An arginine projects from one strand of the target, a GreA/GreB family transcription elongation factor from Prosthecobacter, into a site built from strands and an adjoining loop. The binder is an antibody Fv. Every structure and binding outcome described here is computed, and none has been measured.

Target sequence: MSKIHYYDRIRLRPLHTTESSEEDDLCIQIVYPQEADAVAGRISSEAPVGQAALHRKEGETITFNAQGQRMRMRIISIEKHGVTA

Starting Fv: VH: EVQLQESGPSLVKPSQTLSLTCSVTGDSVSRDFWSWIRKFPGNKLEYMGYISYDGSPDYHPSLKSRISITRDTSKNQYYLQLNSVTTEDTATYYCASDDLDVWGAGTTVTVSS VL: DIVLTQSPATLSVTPGDSVSLSCRASQSVVRELHWYQQKSHESPRLLIKYAKELESGIPSRFSGSGSGTDFTLSINSVETEDFGMYFCQQDISQMATFGGGTKLEIK

This is the structural model for those sequences.
Amino acid sequence: MSKIHYYDRIRLRPLHTTESSEEDDLCIQIVYPQEADAVAGRISSEAPVGQAALHRKEGETITFNAQGQRMRMRIISIEKHGVTA
Amino acid sequence: EVQLQESGPSLVKPSQTLSLTCSVTGDSVSRDFWSWIRKFPGNKLEYMGYISYDGSPDYHPSLKSRISITRDTSKNQYYLQLNSVTTEDTATYYCASDDLDVWGAGTTVTVSS
Amino acid sequence: DIVLTQSPATLSVTPGDSVSLSCRASQSVVRELHWYQQKSHESPRLLIKYAKELESGIPSRFSGSGSGTDFTLSINSVETEDFGMYFCQQDISQMATFGGGTKLEIK
């Protein structure tokens, strides 16, 4: 499986409940910090979720702090952009 | 390669505080979550708690009143402190990475008079 | 807390036998279930992650299956170095929990 690189779009599923579904998924694109745009779902590689996801593979679980809590999410899918970072 | 090594006393008297150190090499203690786990006689494993990359710890509810996990980023170490120990705290103590894929060798601590 | 129940508690076999070890969770852990081997006087060694993904360096005679609440670790043709304790572990919750273990011993 390929690893998450810059400009990949990823789907993350929360693991805080065993009843999580597609509706709970976080869909983001990992970008360099200067390109971040949270409204557009473009998340800095230096943000907690970005740092946790970069270079991880589909099916792996990532852990990061968000809103004062430890978050755990599974990488459901990776859409490769093909753009050189 | 990430390596973890526990250190501390092998014998602690009841009611005292158990203090252990985990020395981390091959990664920075400020980059990840780091765990403490113990194994009781009889092979029962218990996850005790962790410390986050930002220094925030969290603990198993059964231990919360007497456990403390801290770190020293300049020494690349993190620590376990367990207060008011009893003989039921006799166990082998392990430090481990967040994914529990890298473990220290373990240190056996006996609580006895 | 999520309770993991492993069975059997002890499994006595001859080298060359194929075996299956069971882990059942008190509620769904989806596929956040991992398997460890621990030999005497050693730390636990990760064998299988995410129910079925073989960890690097682990022999292919080990395999994992299952999802939700029922999981199985299979060892095809047990070798002498495989004897020891086997634990399942879940990390879907904030605090991981471990099964009580299965001891694999020589008959």

Antibody residues are marked VH or VL and numbered sequentially along each chain, and unmarked residues belong to the target. In the starting model that arginine, R70, lies against VH F33 and VH Y50, forms a salt bridge with VH D98 and hydrogen-bonds to VL Q94. Each variant is compared with the parent sequence, the best design up to that point.

With VL Y50F + I92L, predicted affinity increases. In CDR-L2, VL Y50 lay against E60 and T61 and hydrogen-bonded to the T61 backbone. The phenylalanine, lacking a hydroxyl, rests on L15 and R74 in a shifted pose. In CDR-L3, VL L92 trades the isoleucine's contact with L15 for packing on H16 and T17 and a main-chain hydrogen bond to H16. VH D98 gains a salt bridge to R72, while VL E32 loses its bonds to T61 and R74. The new seating probably outweighs those losses, though neither change can be credited alone. Both enter the parent sequence.

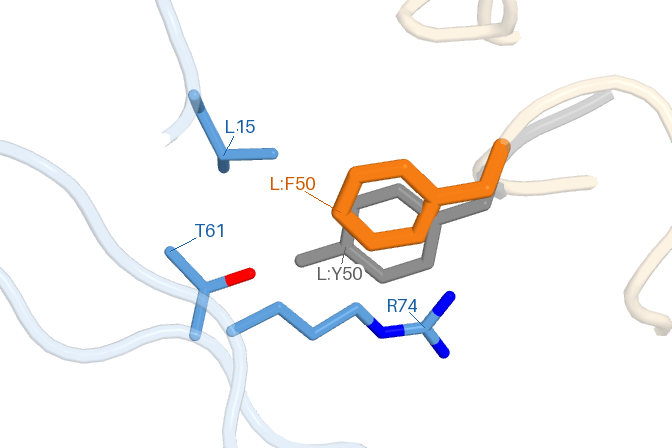
VL Y50F near L15, T61 and R74, with the old binder overlaid on the new pose, the old side chain gray, the new one orange and target residues blue. Here and below, any dashes link polar atoms that lie close in one sampled model; the description keeps to bonds found in a majority of the models.

VL Q94N is predicted to diminish binding sharply. The CDR-L3 glutamine holds R70 through hydrogen bonds involving both main chain and side chain. Asparagine keeps the amide but is one methylene shorter, and the complex is no longer modelled with confidence. Reach appears to matter here, and the glutamine stays.

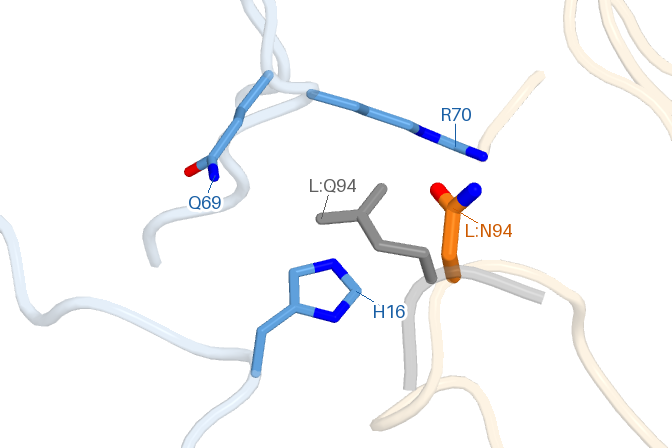
VL Q94N with H16, Q69 and R70.

Predicted binding is also much weaker for VL E32F + L92W + Q94D, which finds no reliable pose. VL E32, in CDR-L1, hydrogen-bonds to the H16 backbone, something a phenylalanine side chain cannot do. Tryptophan may crowd the loop at H16 and T17, and aspartate, although opposite in charge to R70, is as short as asparagine. Any of the three could be responsible.

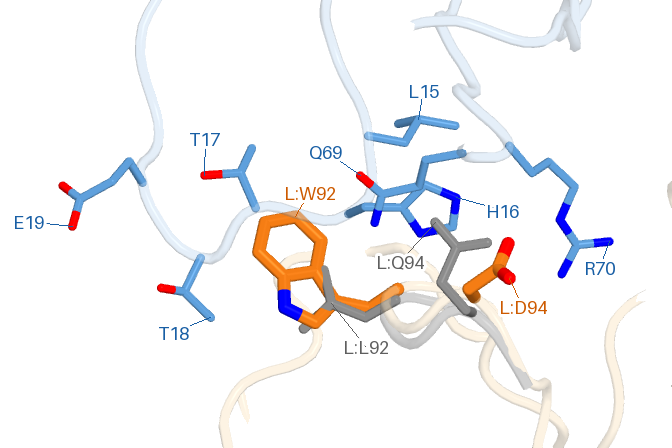
VL L92W and Q94D, overlaid on the parent pose, near L15 to E19, Q69 and R70.

For VH F33L + VL L92G + S93G, predicted affinity decreases steeply and the placement becomes uncertain. The CDR-H1 ring of VH F33 covers T63, F64, N65 and R70, a surface leucine would probably fill less well. VL S93 only grazes H16, but the paired glycines remove the packing of VL L92 and may loosen CDR-L3.

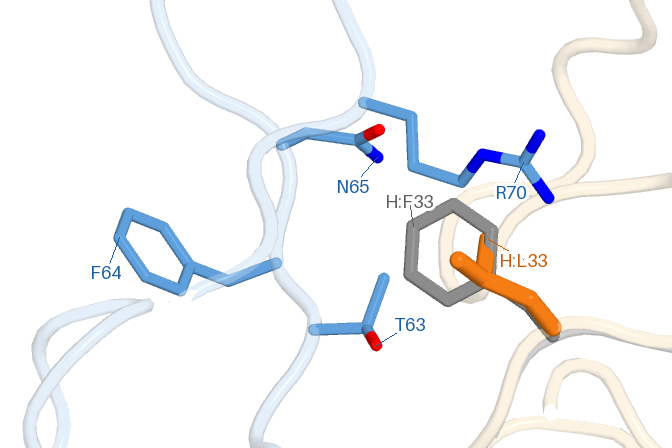
VH F33L, overlaid on the parent pose, with T63, F64, N65 and R70.

The VL D91H variant is predicted to bind more weakly. This CDR-L3 aspartate forms a salt bridge with R72, and its main chain bonds to H16. Histidine yields no dependable pose, plausibly because a bulkier, mostly neutral ring cannot balance the arginine's charge.

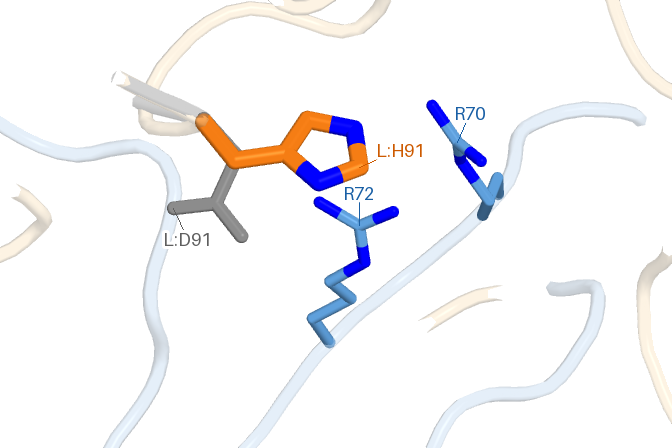
VL D91H, overlaid on the parent pose, beside R70 and R72.

With VL Q94H, predicted binding is far weaker, and the model cannot place the Fv convincingly. Histidine can donate and accept hydrogen bonds, but its rigid ring presumably cannot reproduce the way the flexible glutamine meets R70.

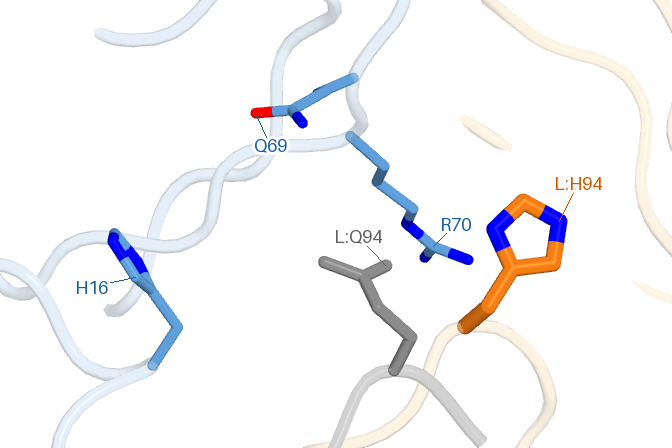
VL Q94H with H16, Q69 and R70.

VH S52T brings a large decrease in predicted affinity. The serine, in CDR-H2, hydrogen-bonds to N65. Threonine retains the hydroxyl, yet no secure pose emerges, suggesting that there is little room for its extra methyl group.

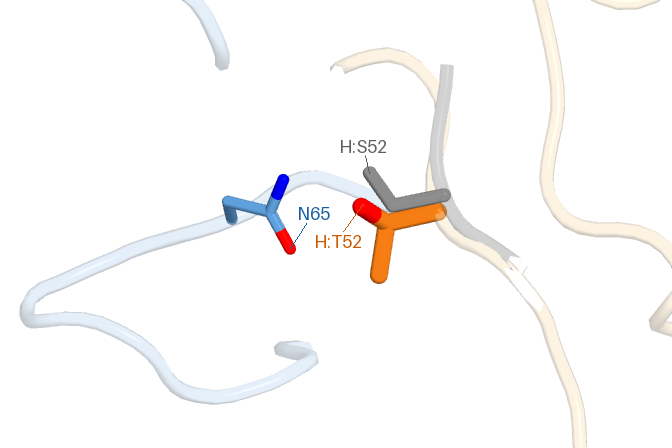
VH S52T, overlaid on the parent pose, beside N65.

The pair VH Y53H + VL Q94G is predicted to bind much more weakly and leaves the pose unresolved. VH Y53 packs against F64 and N65 and bonds to the N65 backbone, contacts a smaller ring might not keep. Glycine removes the side chain that holds R70, which could suffice to explain the result, given the single changes at VL Q94.

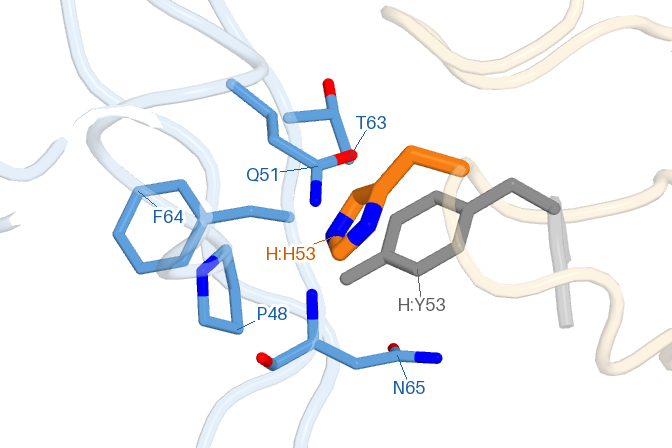
VH Y53H among P48, Q51, T63, F64 and N65.

Predicted affinity decreases greatly with VH S52R + Y53L + VL S93N, again without a trustworthy pose. Leucine gives up the tyrosine's ring and hydroxyl, and the asparagine replaces a serine that hardly meets H16. The arginine is a likely culprit, since it puts bulk and positive charge near R70, at a position where even threonine fares poorly.

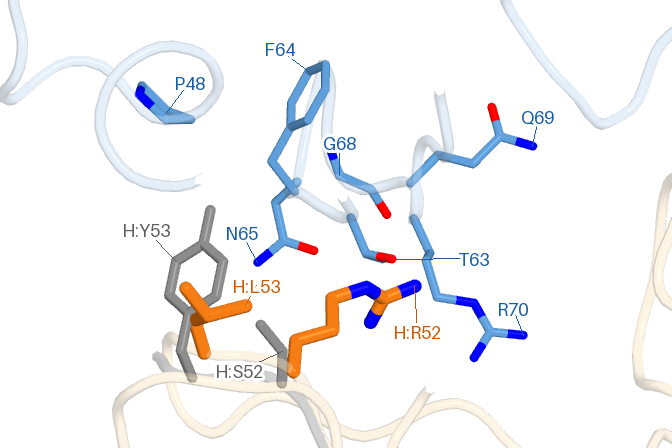
VH S52R and Y53L, overlaid on the parent pose, near T63, F64, N65 and R70.

VH P57A is predicted to boost binding. Neither proline nor alanine at this CDR-H2 position touches the target consistently, so the contacts do not explain the gain. Releasing the proline's backbone constraint may help the loop settle. The alanine is carried forward.

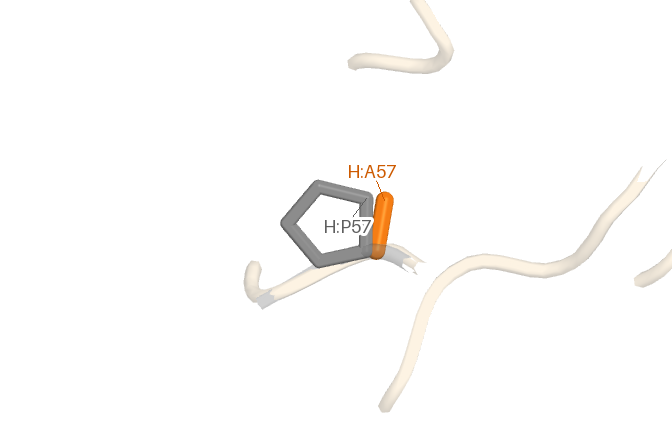
VH P57A, with no target residue close enough to be drawn.

For VH Y53D, predicted binding is weaker. The short aspartate only brushes N65, giving up the tyrosine's packing and its hydrogen bond to the target backbone. Farther away, VL Q94 loses a hydrogen bond to R70, and the main chain of VL D91 switches from H16 to R72. In this background, nothing seems to make up for the missing ring.

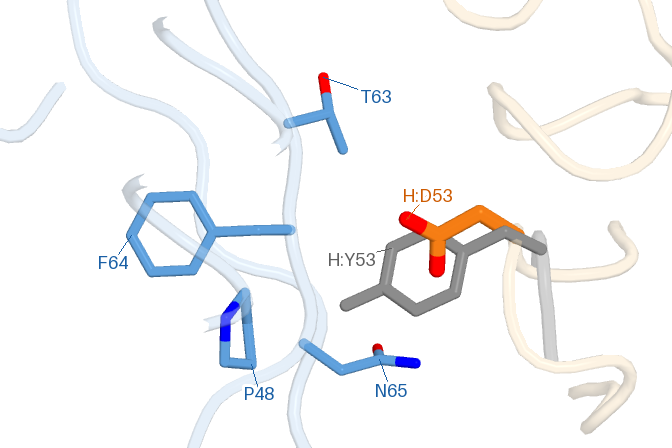
VH Y53D with P48, T63, F64 and N65.

The VL V30G variant is predicted to bind more tightly. The CDR-L1 valine lay against T18, which glycine scarcely reaches, and VL L92 now packs there instead. Removing the branched side chain may let the target loop nestle against CDR-L3. Glycine joins the parent sequence.

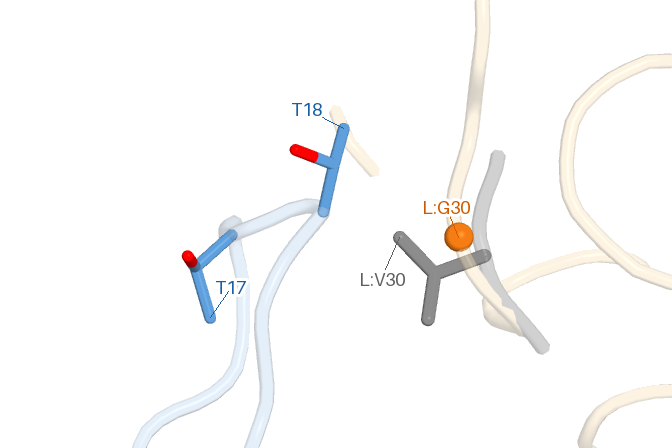
VL V30G beside T17 and T18.

VH Y53F + VL G30F + Q94K is predicted to diminish binding severely, and no credible complex forms in the model. The first change deletes a hydroxyl near the N65 backbone, the second puts bulk back beside T18, and the third replaces a hydrogen-bonding partner of R70 with a like charge. Their separate costs are unknown.

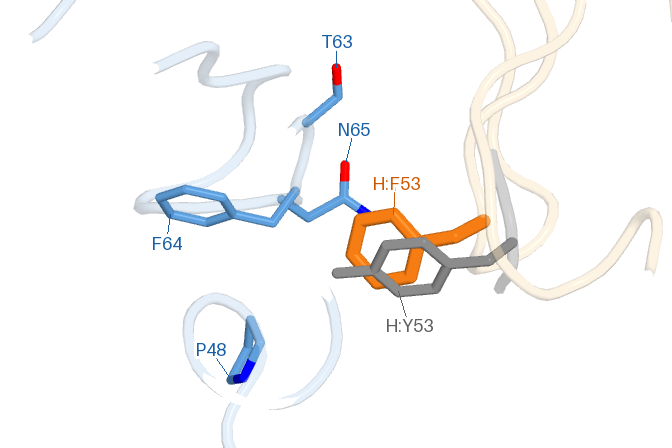
VH Y53F, overlaid on the parent pose, with P48, T63, F64 and N65.

With VH Y53D + D99T + VL S28N, predicted affinity increases. VH D53 again makes only glancing contact with N65. In CDR-H3, however, VH D99 had ceased to engage the target steadily, and threonine now packs on T61. In CDR-L1, VL N28 packs on T18, which serine only skimmed, and VH D98 adds a main-chain hydrogen bond to R72. Because VH Y53D alone lowered predicted affinity in an earlier parent, the gain probably comes from its companions or the altered background. All three changes are kept.

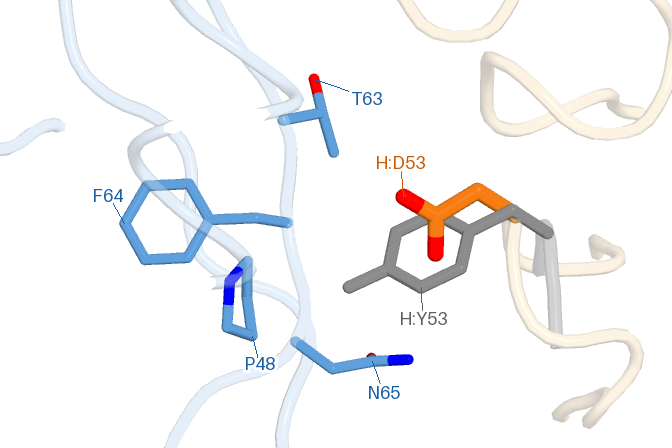
VH Y53D with P48, T63, F64 and N65.

Predicted binding is much weaker for VH Y50D + S52Y + D98Y, whose docking is uncertain. The changes strip a ring from R70 and replace the small serine at N65 with a large residue. They also remove the CDR-H3 carboxylate that bridges R70 and R72 and bonds to T63. The new aspartate apparently cannot compensate for these combined losses.

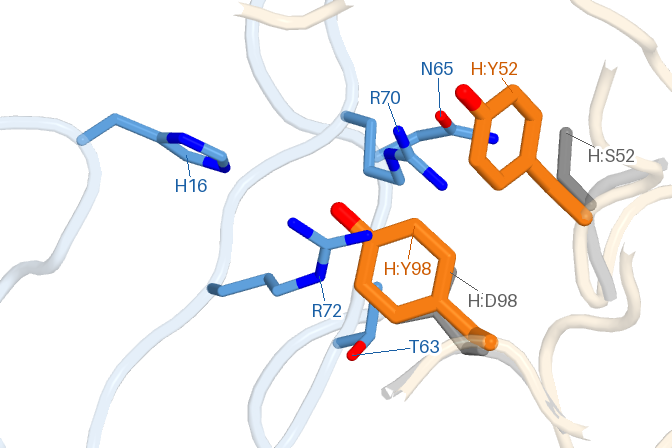
VH S52Y and D98Y, overlaid on the parent pose, with H16, T63, N65, R70 and R72.

VH D54S leaves predicted affinity essentially unchanged. The CDR-H2 aspartate hydrogen-bonds to N65, whereas serine makes only marginal contact. That bond therefore seems to contribute little, and the parent sequence stands.

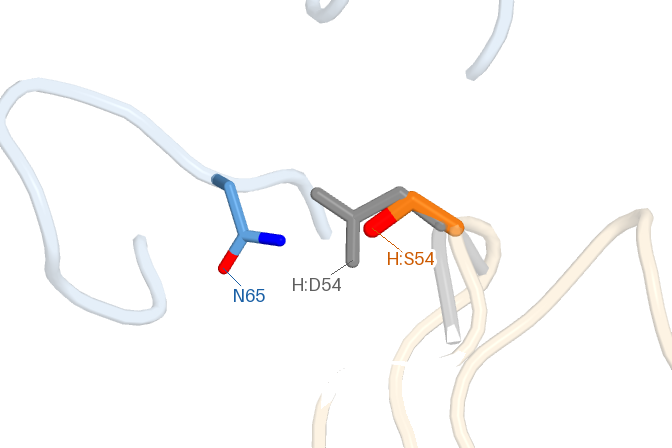
VH D54S beside N65.

The VH F33W variant is predicted to bind far more weakly. Tryptophan still covers T63, F64, N65 and R70, and even adds a hydrogen bond to the T63 backbone. However, VH S52 and VH D54 lose their bonds to N65, and the framework residue VH Y47 loses its bond to R70. The larger ring seems to win its own contact by displacing its neighbours' partners.

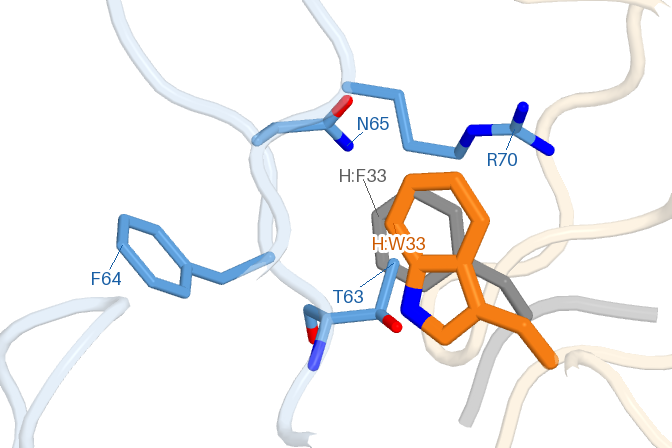
VH F33W against T63, F64, N65 and R70.

For VH F33L + D54H, predicted affinity decreases markedly and the pose is ill defined. Leucine removes the flat aromatic surface spanning T63 to R70. Since serine is tolerated in place of VH D54, the leucine is the stronger suspect, although histidine's bulk beside N65 may also cost something.

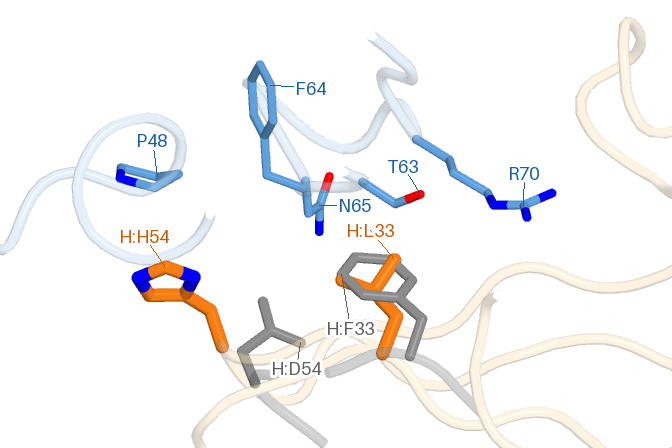
VH F33L and D54H with P48, T63, F64, N65 and R70.

The best design overall carries VH Y53D + P57A + D99T and VL S28N + V30G + Y50F + I92L. Its predicted binding is far stronger than that of the starting Fv, and its interface is modelled with confidence.

Final Fv: VH: EVQLQESGPSLVKPSQTLSLTCSVTGDSVSRDFWSWIRKFPGNKLEYMGYISDDGSADYHPSLKSRISITRDTSKNQYYLQLNSVTTEDTATYYCASDTLDVWGAGTTVTVSS VL: DIVLTQSPATLSVTPGDSVSLSCRASQNVGRELHWYQQKSHESPRLLIKFAKELESGIPSRFSGSGSGTDFTLSINSVETEDFGMYFCQQDLSQMATFGGGTKLEIK

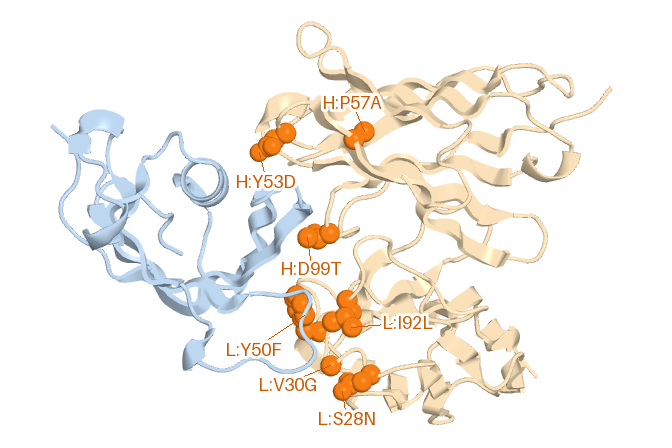
The final complex, with the target pale blue, the binder pale orange and side chains that differ from the start as orange spheres.

The predictions favor a binder organized around R70 and R72. Carboxylates at VH D98 and VL D91 meet their charges, VL Q94 supplies an amide of the right length, and VH F33 provides a ring no larger than phenylalanine across T63, F64, N65 and R70. N65 is best met by a small hydroxyl at VH S52, while VH D54 can give up its hydrogen bond.

Around this core, the models favor moderate packing groups: VL F50 on L15 and R74, VL L92 along H16 to T18, VL N28 on T18 and VH T99 on T61, although each arrived with other changes. Glycine at VL position 30 and alanine at VH position 57 each raise predicted affinity on their own. The changes to avoid are added bulk at VH F33 or VH S52, replacement of VL Q94, and loss of the acidic partners of the two arginines.